# Side-chain swaps in a minibinder against a response regulatory domain

Target, a response regulatory domain-containing protein from Pseudomonadota: MLKQAKILLVEDEAPKREHIERLLRELRCSVEIMAARSVNSALDALENATPDLMLLDMSLPTFDAGDRENGGRPQGFGGAEILRFMRMAEISCPVVIITGYEGFAHEGGTTVDLEQLRQEWMLEFEGTLGSVLHYNSTYDEWKTTLSATLLELGLLDN

Starting binder, 80 residues: MTEKELVEALEKAATERLDEILEKSETREEALERFFEMEMRHFRFAREQGFSEEGKEELREIFIRLFKRLREAEEERQKQ

The two are predicted to dock like this:
Amino acid sequence: MLKQAKILLVEDEAPKREHIERLLRELRCSVEIMAARSVNSALDALENATPDLMLLDMSLPTFDAGDRENGGRPQGFGGAEILRFMRMAEISCPVVIITGYEGFAHEGGTTVDLEQLRQEWMLEFEGTLGSVLHYNSTYDEWKTTLSATLLELGLLDN
Amino acid sequence: MTEKELVEALEKAATERLDEILEKSETREEALERFFEMEMRHFRFAREQGFSEEGKEELREIFIRLFKRLREAEEERQKQ
């Protein structure tokens, strides 16, 4: 029985990060969970070790900050910087994007805009990006999809 | 030119260009865009020249090092 897979969870918002971590514990993943709250801390983690899976929020501050400090404004899709780095450095690690990003809300936040964005990311990062999940604190669809993905990757205990 | 000499030339060119990128770019996003574009051209050149796996690994190490320099310089600027 193989164990001690490592998951890098890249998420700045503590409630969302804790929610995802709780799901992983409930699914009995025998994994080490490493957390990064910013683009720069995620990149530093990737330079030190290649995780078995990365769970990535695309909207991230550039650097970590204290409770009363600004870590830099999120810059659209800071997660894309991470993915481009992984491609150029040839870091082989499956990625699942878990985003609650509503960046097209001023255009009505339509599913067409999100679906177009998903298609663009899946094309640009072919070979690395496995899926894009829409996080919602109220609905559990993303949990079901994430669980299925973890199973397919062999990261759930039998 | 030997593969090693080409790697050294690419490193020198990338290092000099990074200094220019940091001086000329007005935003982090502009600096990143220019840096990734340059590195993509260098890796493409290496593929076209048939670099060995050792040579490609050297270019990846150079890329990682220079990318870290860029990130550190941009972080310093934002904290001012």

The site comprised a helical surface of the target, where Leu43, Phe85, Met88 and Ala89 lay among the charged Glu47, Glu81 and Arg84, together with loops bearing Thr62, Phe63 and Glu90. The binder met it with its second helix (including positions 28 to 43) and third helix (including positions 60 to 79).

All structures and outcomes here were computed, and none was confirmed by experiment. Each mutant was built on and compared with the reference, the best design up to that point. Headings name binder residues.

## Phenylalanine 36 to tyrosine, arginine 60 to glutamine, phenylalanine 67 to leucine

Predicted binding was far weaker. Both phenylalanines had lain against the target's Phe85, and Arg60 had formed a salt bridge with its Glu90. The mutant could not be placed reliably, and no single swap could be blamed.

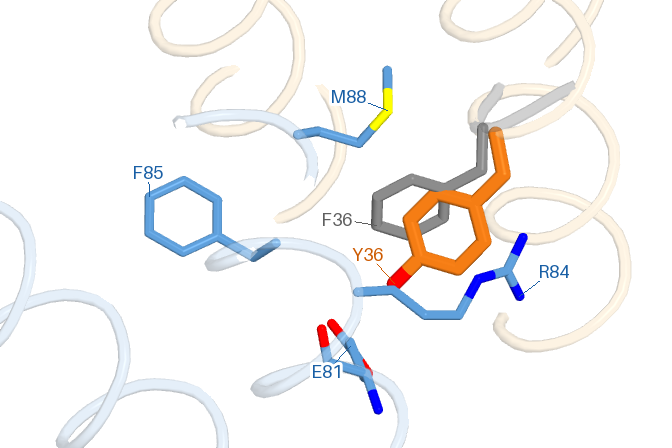
Phenylalanine 36 to tyrosine, overlaid on the earlier pose near target Glu81, Arg84, Phe85 and Met88, with the old side chain gray, the new one orange and target residues blue. The close-ups each come from a single predicted structure, whose polar contacts are dashed; the description keeps to bonds found in a majority of the models.

## Arginine 28 to tyrosine

This swap was predicted to boost binding, and the mutant became the reference. On the second helix, Arg28 had touched the target's Thr62 and formed a salt bridge with Glu81. Tyrosine instead hydrogen-bonded to Glu81 and rested against it, perhaps because a rigid ring supplies both a polar partner and a broad surface. Nearby, binder Phe35, Glu39 and Phe67 gained contact with target Met88, while Phe43 lost it and binder Phe63 and Ile64 left target Phe85.

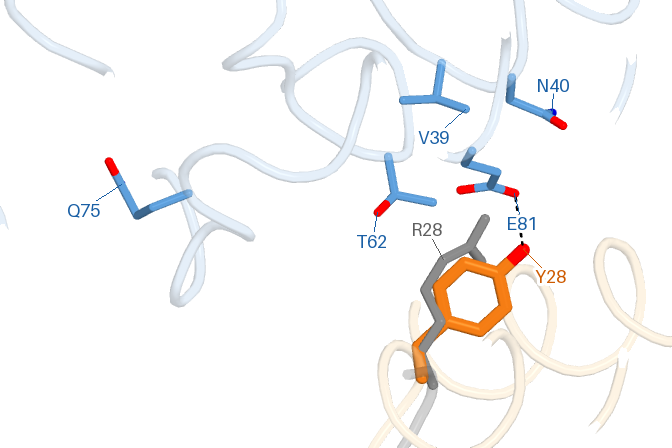
Arginine 28 to tyrosine, with target Asn40, Thr62 and Glu81.

## Phenylalanine 63 to isoleucine

The mutant was predicted to bind worse. The binder's Phe63, on the third helix, had touched target Met88. Isoleucine reached Phe85 as well, but the binder moved, and its Arg60 gave up the salt bridge with target Glu90 to Arg47. The ring may have helped maintain the original seating.

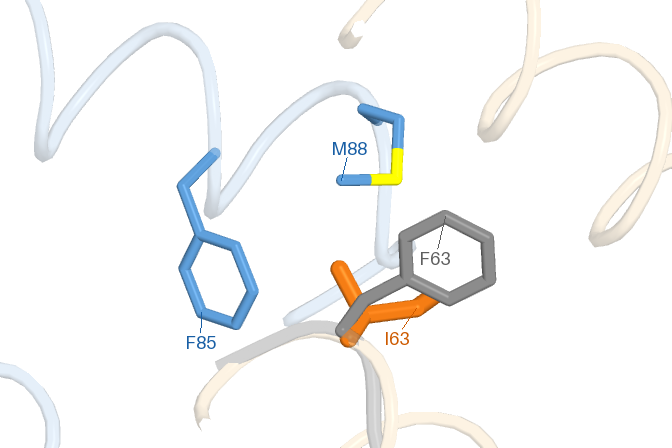
Phenylalanine 63 to isoleucine near target Phe85 and Met88, with the old binder overlaid on the new pose.

## Glutamate 29 to leucine, arginine 60 to phenylalanine, phenylalanine 67 to isoleucine

Predicted affinity decreased sharply, and no dependable complex emerged. Glu29 had made no lasting contact, so the likelier causes were losing the charge facing target Glu90 or the ring facing Leu43, Phe85 and Met88.

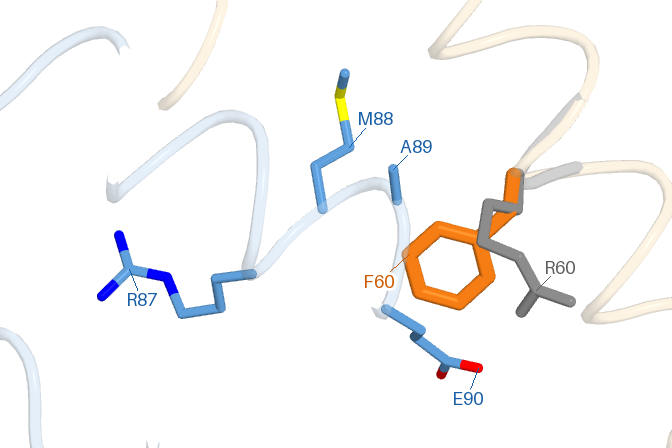
Arginine 60 to phenylalanine, overlaid on the earlier pose near target Met88, Ala89 and Glu90.

## Tyrosine 28 to histidine, arginine 71 to glutamine, glutamate 74 to leucine

These swaps were predicted to diminish binding greatly. Histidine met the target's Phe63 and lacked tyrosine's hydrogen bond to Glu81. Gln71 only grazed the target, without arginine's salt bridges to Asp44 and Glu47, and position 74 stayed marginal. The individual effects could not be separated.

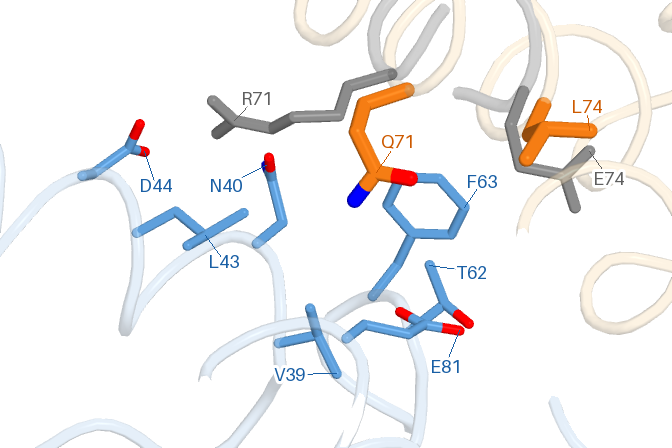
Arginine 71 to glutamine and glutamate 74 to leucine, with target Asn40, Leu43, Asp44 and Phe63.

## Phenylalanine 36 to asparagine, phenylalanine 67 to methionine, glutamate 74 to aspartate

Predicted binding was much weaker, with no trustworthy placement. Glu74 had only brushed the target, whereas both rings had covered its Phe85 and Met88. A small polar residue and a flexible chain probably covered that greasy patch poorly.

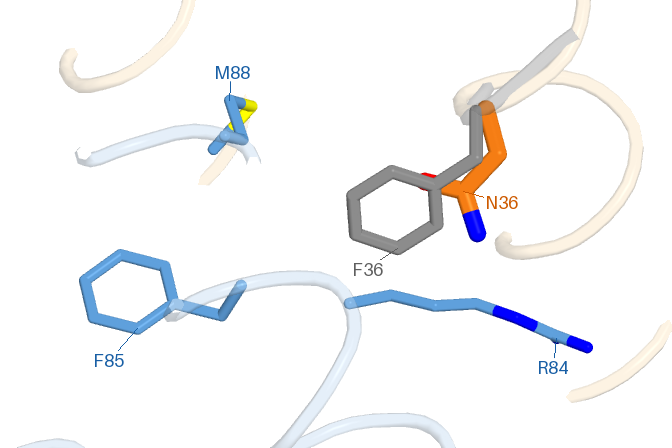
Phenylalanine 36 to asparagine, overlaid on the earlier pose near target Arg84, Phe85 and Met88.

## Glutamate 29 to leucine

Predicted affinity was essentially unchanged, and the swap was not kept. Unlike glutamate, leucine reached the target's Phe77, as did binder Tyr28 and Leu32 in this mutant. The added hydrophobic contact brought no evident benefit.

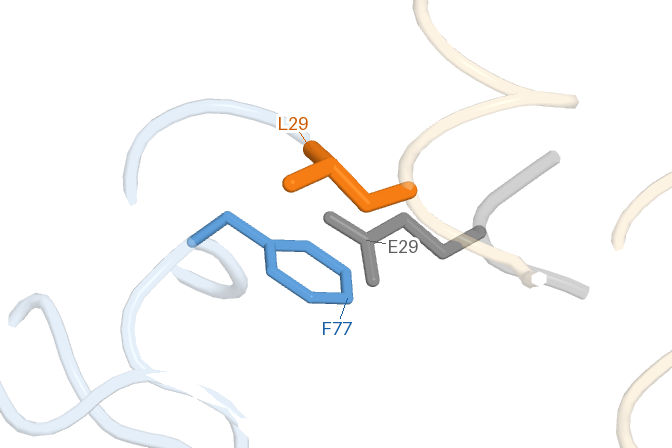
Glutamate 29 to leucine, with target Phe77.

## Arginine 71 to glutamine, glutamate 72 to alanine, glutamate 75 to lysine

The mutant was predicted to bind better and became the reference, retaining Tyr28. Gln71 kept the hydrogen bond to target Asn40 but gave up arginine's salt bridges and its contact with Leu43. Position 72 stayed off the interface, Lys75 lay against target Phe63 as glutamate had, and binder Tyr28 and Leu32 gained target Phe77. A less negative third helix may have suited this acidic surface, though no swap was tested alone.

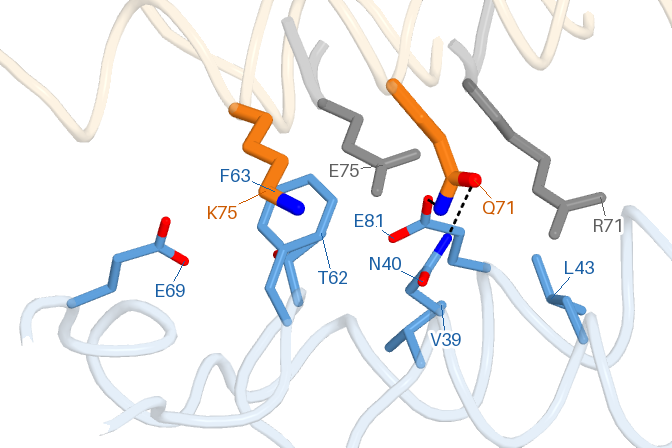
Arginine 71 to glutamine and glutamate 75 to lysine, with target Asn40, Leu43, Phe63 and Glu69.

## Glutamate 39 to aspartate, arginine 60 to lysine, phenylalanine 67 to tyrosine

Predicted binding stayed about level, so the reference stood. Asp39 still touched target Met88, and Lys60 preserved the salt bridge to Glu90. Tyr67 kept the ring's contacts and added a hydrogen bond to target Glu81. Each swap conserved charge or aromatic character, which probably explained the tolerance.

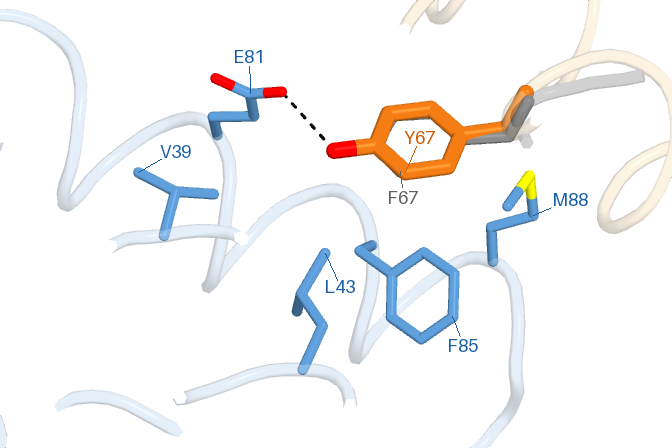
Phenylalanine 67 to tyrosine, with target Leu43, Glu81, Phe85 and Met88.

## Phenylalanine 67 to methionine, lysine 68 to tyrosine, glutamine 78 to tryptophan

This mutant was predicted to bind far worse, and its position was uncertain. Besides the ring at 67, it lacked the lysine that had paired with target Glu47 and the glutamine that had hydrogen-bonded to the backbone of target Gly72. Any of these losses could have contributed.

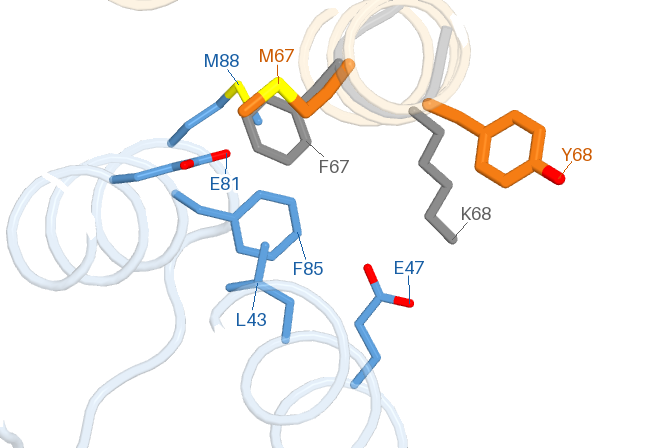
Phenylalanine 67 to methionine and lysine 68 to tyrosine, overlaid on the earlier pose near target Leu43, Glu47 and Phe85.

## Phenylalanine 67 to lysine

Predicted affinity decreased steeply, leaving no credible binding arrangement. Phe67 had sat among the target's Leu43, Glu81, Phe85 and Met88. Even with Glu81 nearby, a charged chain apparently could not replace a ring in these largely nonpolar surroundings.

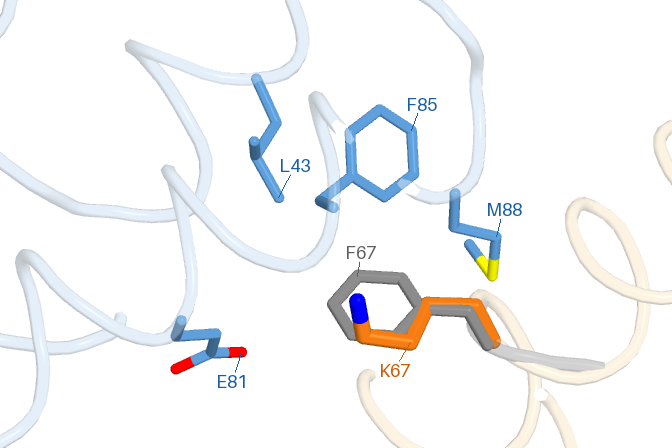
Phenylalanine 67 to lysine, overlaid on the earlier pose near target Leu43, Glu81, Phe85 and Met88.

## Glutamate 74 to lysine

The swap was predicted to diminish binding severely. Glu74 had leaned on the target's Phe63, whereas lysine hydrogen-bonded to Thr62. On the other helix, binder Tyr28, Glu29 and Leu32 lost target Phe77, a distant cost that may have outweighed the new bond.

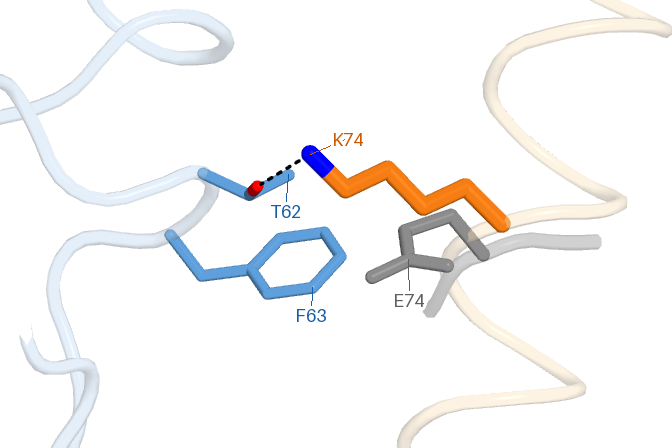
Glutamate 74 to lysine, with target Thr62 and Phe63.

## Glutamine 71 to tyrosine

Predicted binding was far weaker. Tyrosine spread across target Val39, Asn40, Thr62 and Phe63 but lost the hydrogen bond to Asn40. A bulky, rigid ring may have fitted poorly here, although the contacts did not explain so large a drop.

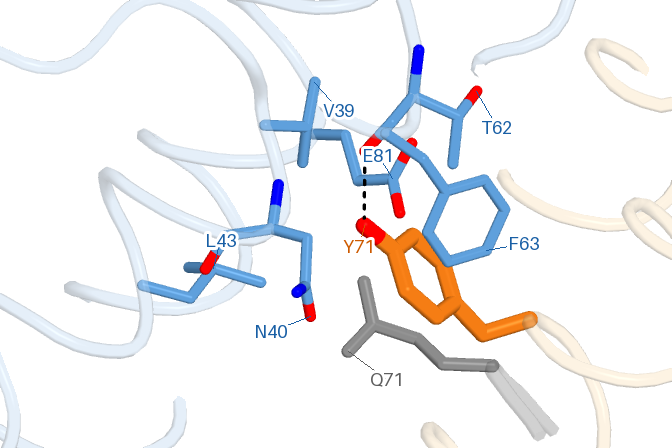
Glutamine 71 to tyrosine, with target Val39, Asn40, Thr62 and Phe63.

## Leucine 32 to tyrosine, glutamate 39 to threonine, glutamine 71 to methionine

The mutant was predicted to bind about as well and was not adopted. The binder settled differently, with Tyr32 keeping target Glu81 but losing Phe77, and Thr39 reaching Phe85 and Ala89 as well as Met88. Met71 traded the hydrogen bond for contact with target Val39, Asn40, Leu43, Thr62 and Phe63. That bond thus seemed dispensable, at least in this combination.

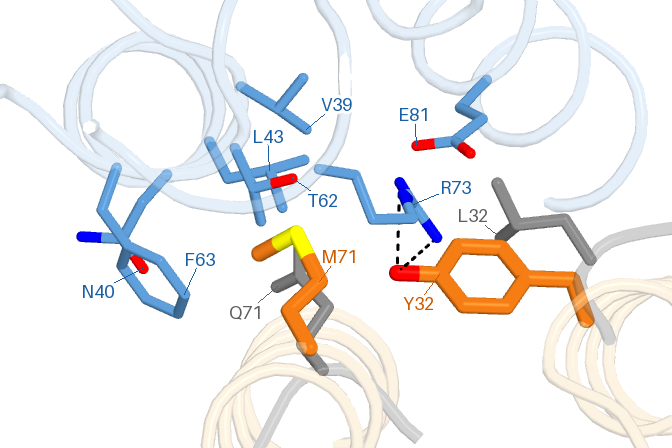
Glutamine 71 to methionine and leucine 32 to tyrosine, with target Asn40, Leu43, Phe63 and Glu81.

## Methionine 40 to isoleucine, arginine 60 to glycine, phenylalanine 63 to tyrosine

Predicted affinity decreased greatly, and the binder had no well-defined placement. Met40 had only skimmed target Arg87. Glycine removed the salt bridge to target Glu90 and may have loosened the helix, while tyrosine added a hydroxyl to a ring that had faced Met88. Their separate costs remained unknown.

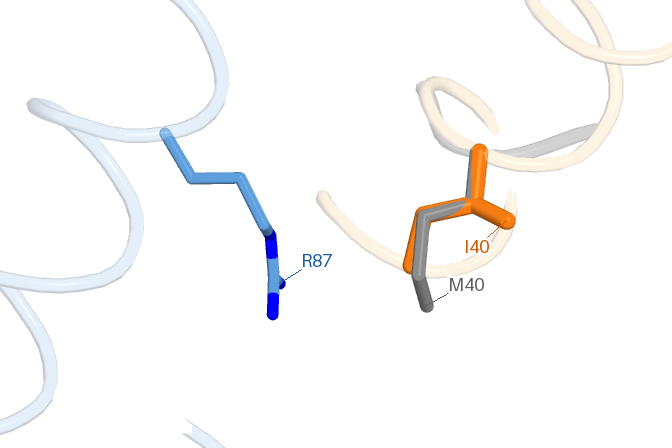
Methionine 40 to isoleucine, overlaid on the earlier pose near target Arg87.

## Leucine 32 to methionine, phenylalanine 36 to tyrosine, isoleucine 64 to phenylalanine

Together these were predicted to diminish binding heavily, and no reliable complex formed. Leu32 had contacted target Phe77 and Glu81, while Phe36 and Ile64 had both touched Phe85. Larger side chains may have crowded that patch.

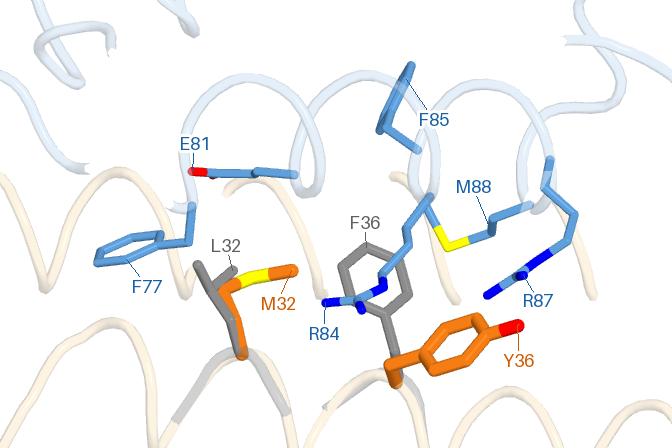
Phenylalanine 36 to tyrosine and leucine 32 to methionine, overlaid on the earlier pose near target Phe77, Glu81, Phe85 and Met88.

## Arginine 60 to lysine

Predicted binding hardly changed, and the reference was retained. Lysine lost contact with target Met88 but kept Ala89 and the salt bridge to Glu90, while binder Glu57 came near that like-charged residue. Either positive side chain appeared adequate.

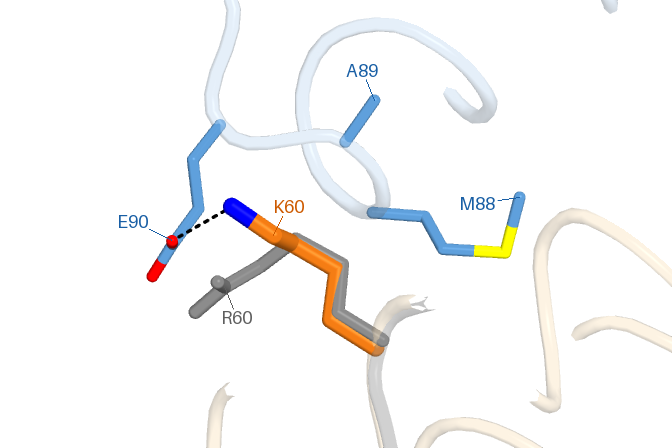
Arginine 60 to lysine, with target Met88, Ala89 and Glu90.

## The final design and the target's preferences

The best design carried arginine 28 to tyrosine, arginine 71 to glutamine, glutamate 72 to alanine and glutamate 75 to lysine. It was predicted to bind far better than the start, with a confidently modelled interface.

Final binder: MTEKELVEALEKAATERLDEILEKSETYEEALERFFEMEMRHFRFAREQGFSEEGKEELREIFIRLFKRLQAAEKERQKQ

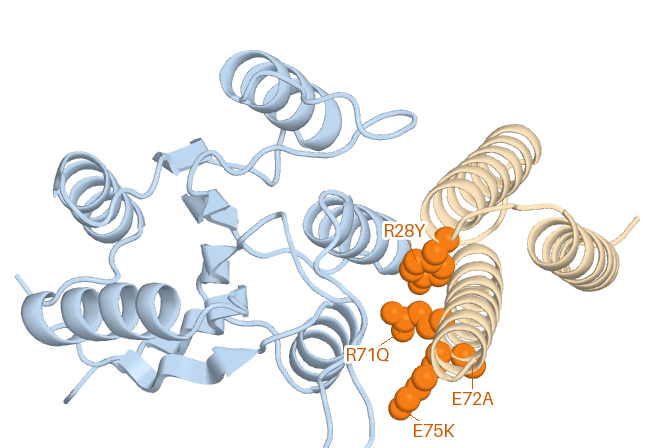
The final complex, with the target pale blue, the binder pale orange and side chains that differ from the start as orange spheres.

The predictions favored a hydrophobic center of binder Phe36, Phe63, Ile64 and Phe67 over the target's Phe85, Met88 and Ala89. Position 67 appeared to need an aromatic ring, and position 63 preferred phenylalanine to isoleucine. Every mutant altering Phe36 or Ile64 fared badly, though always alongside other swaps.

Around that center, the predictions favored Tyr28 hydrogen-bonded to target Glu81 and a positive residue at 60 facing Glu90. Gln71, Ala72 and Lys75 helped as a group, with Lys68 and Gln78 keeping their polar links to target Glu47 and Gly72. The clearest swaps to avoid were lysine at 67 or 74 and tyrosine at 71, and extra contact alone did not ensure stronger predicted binding.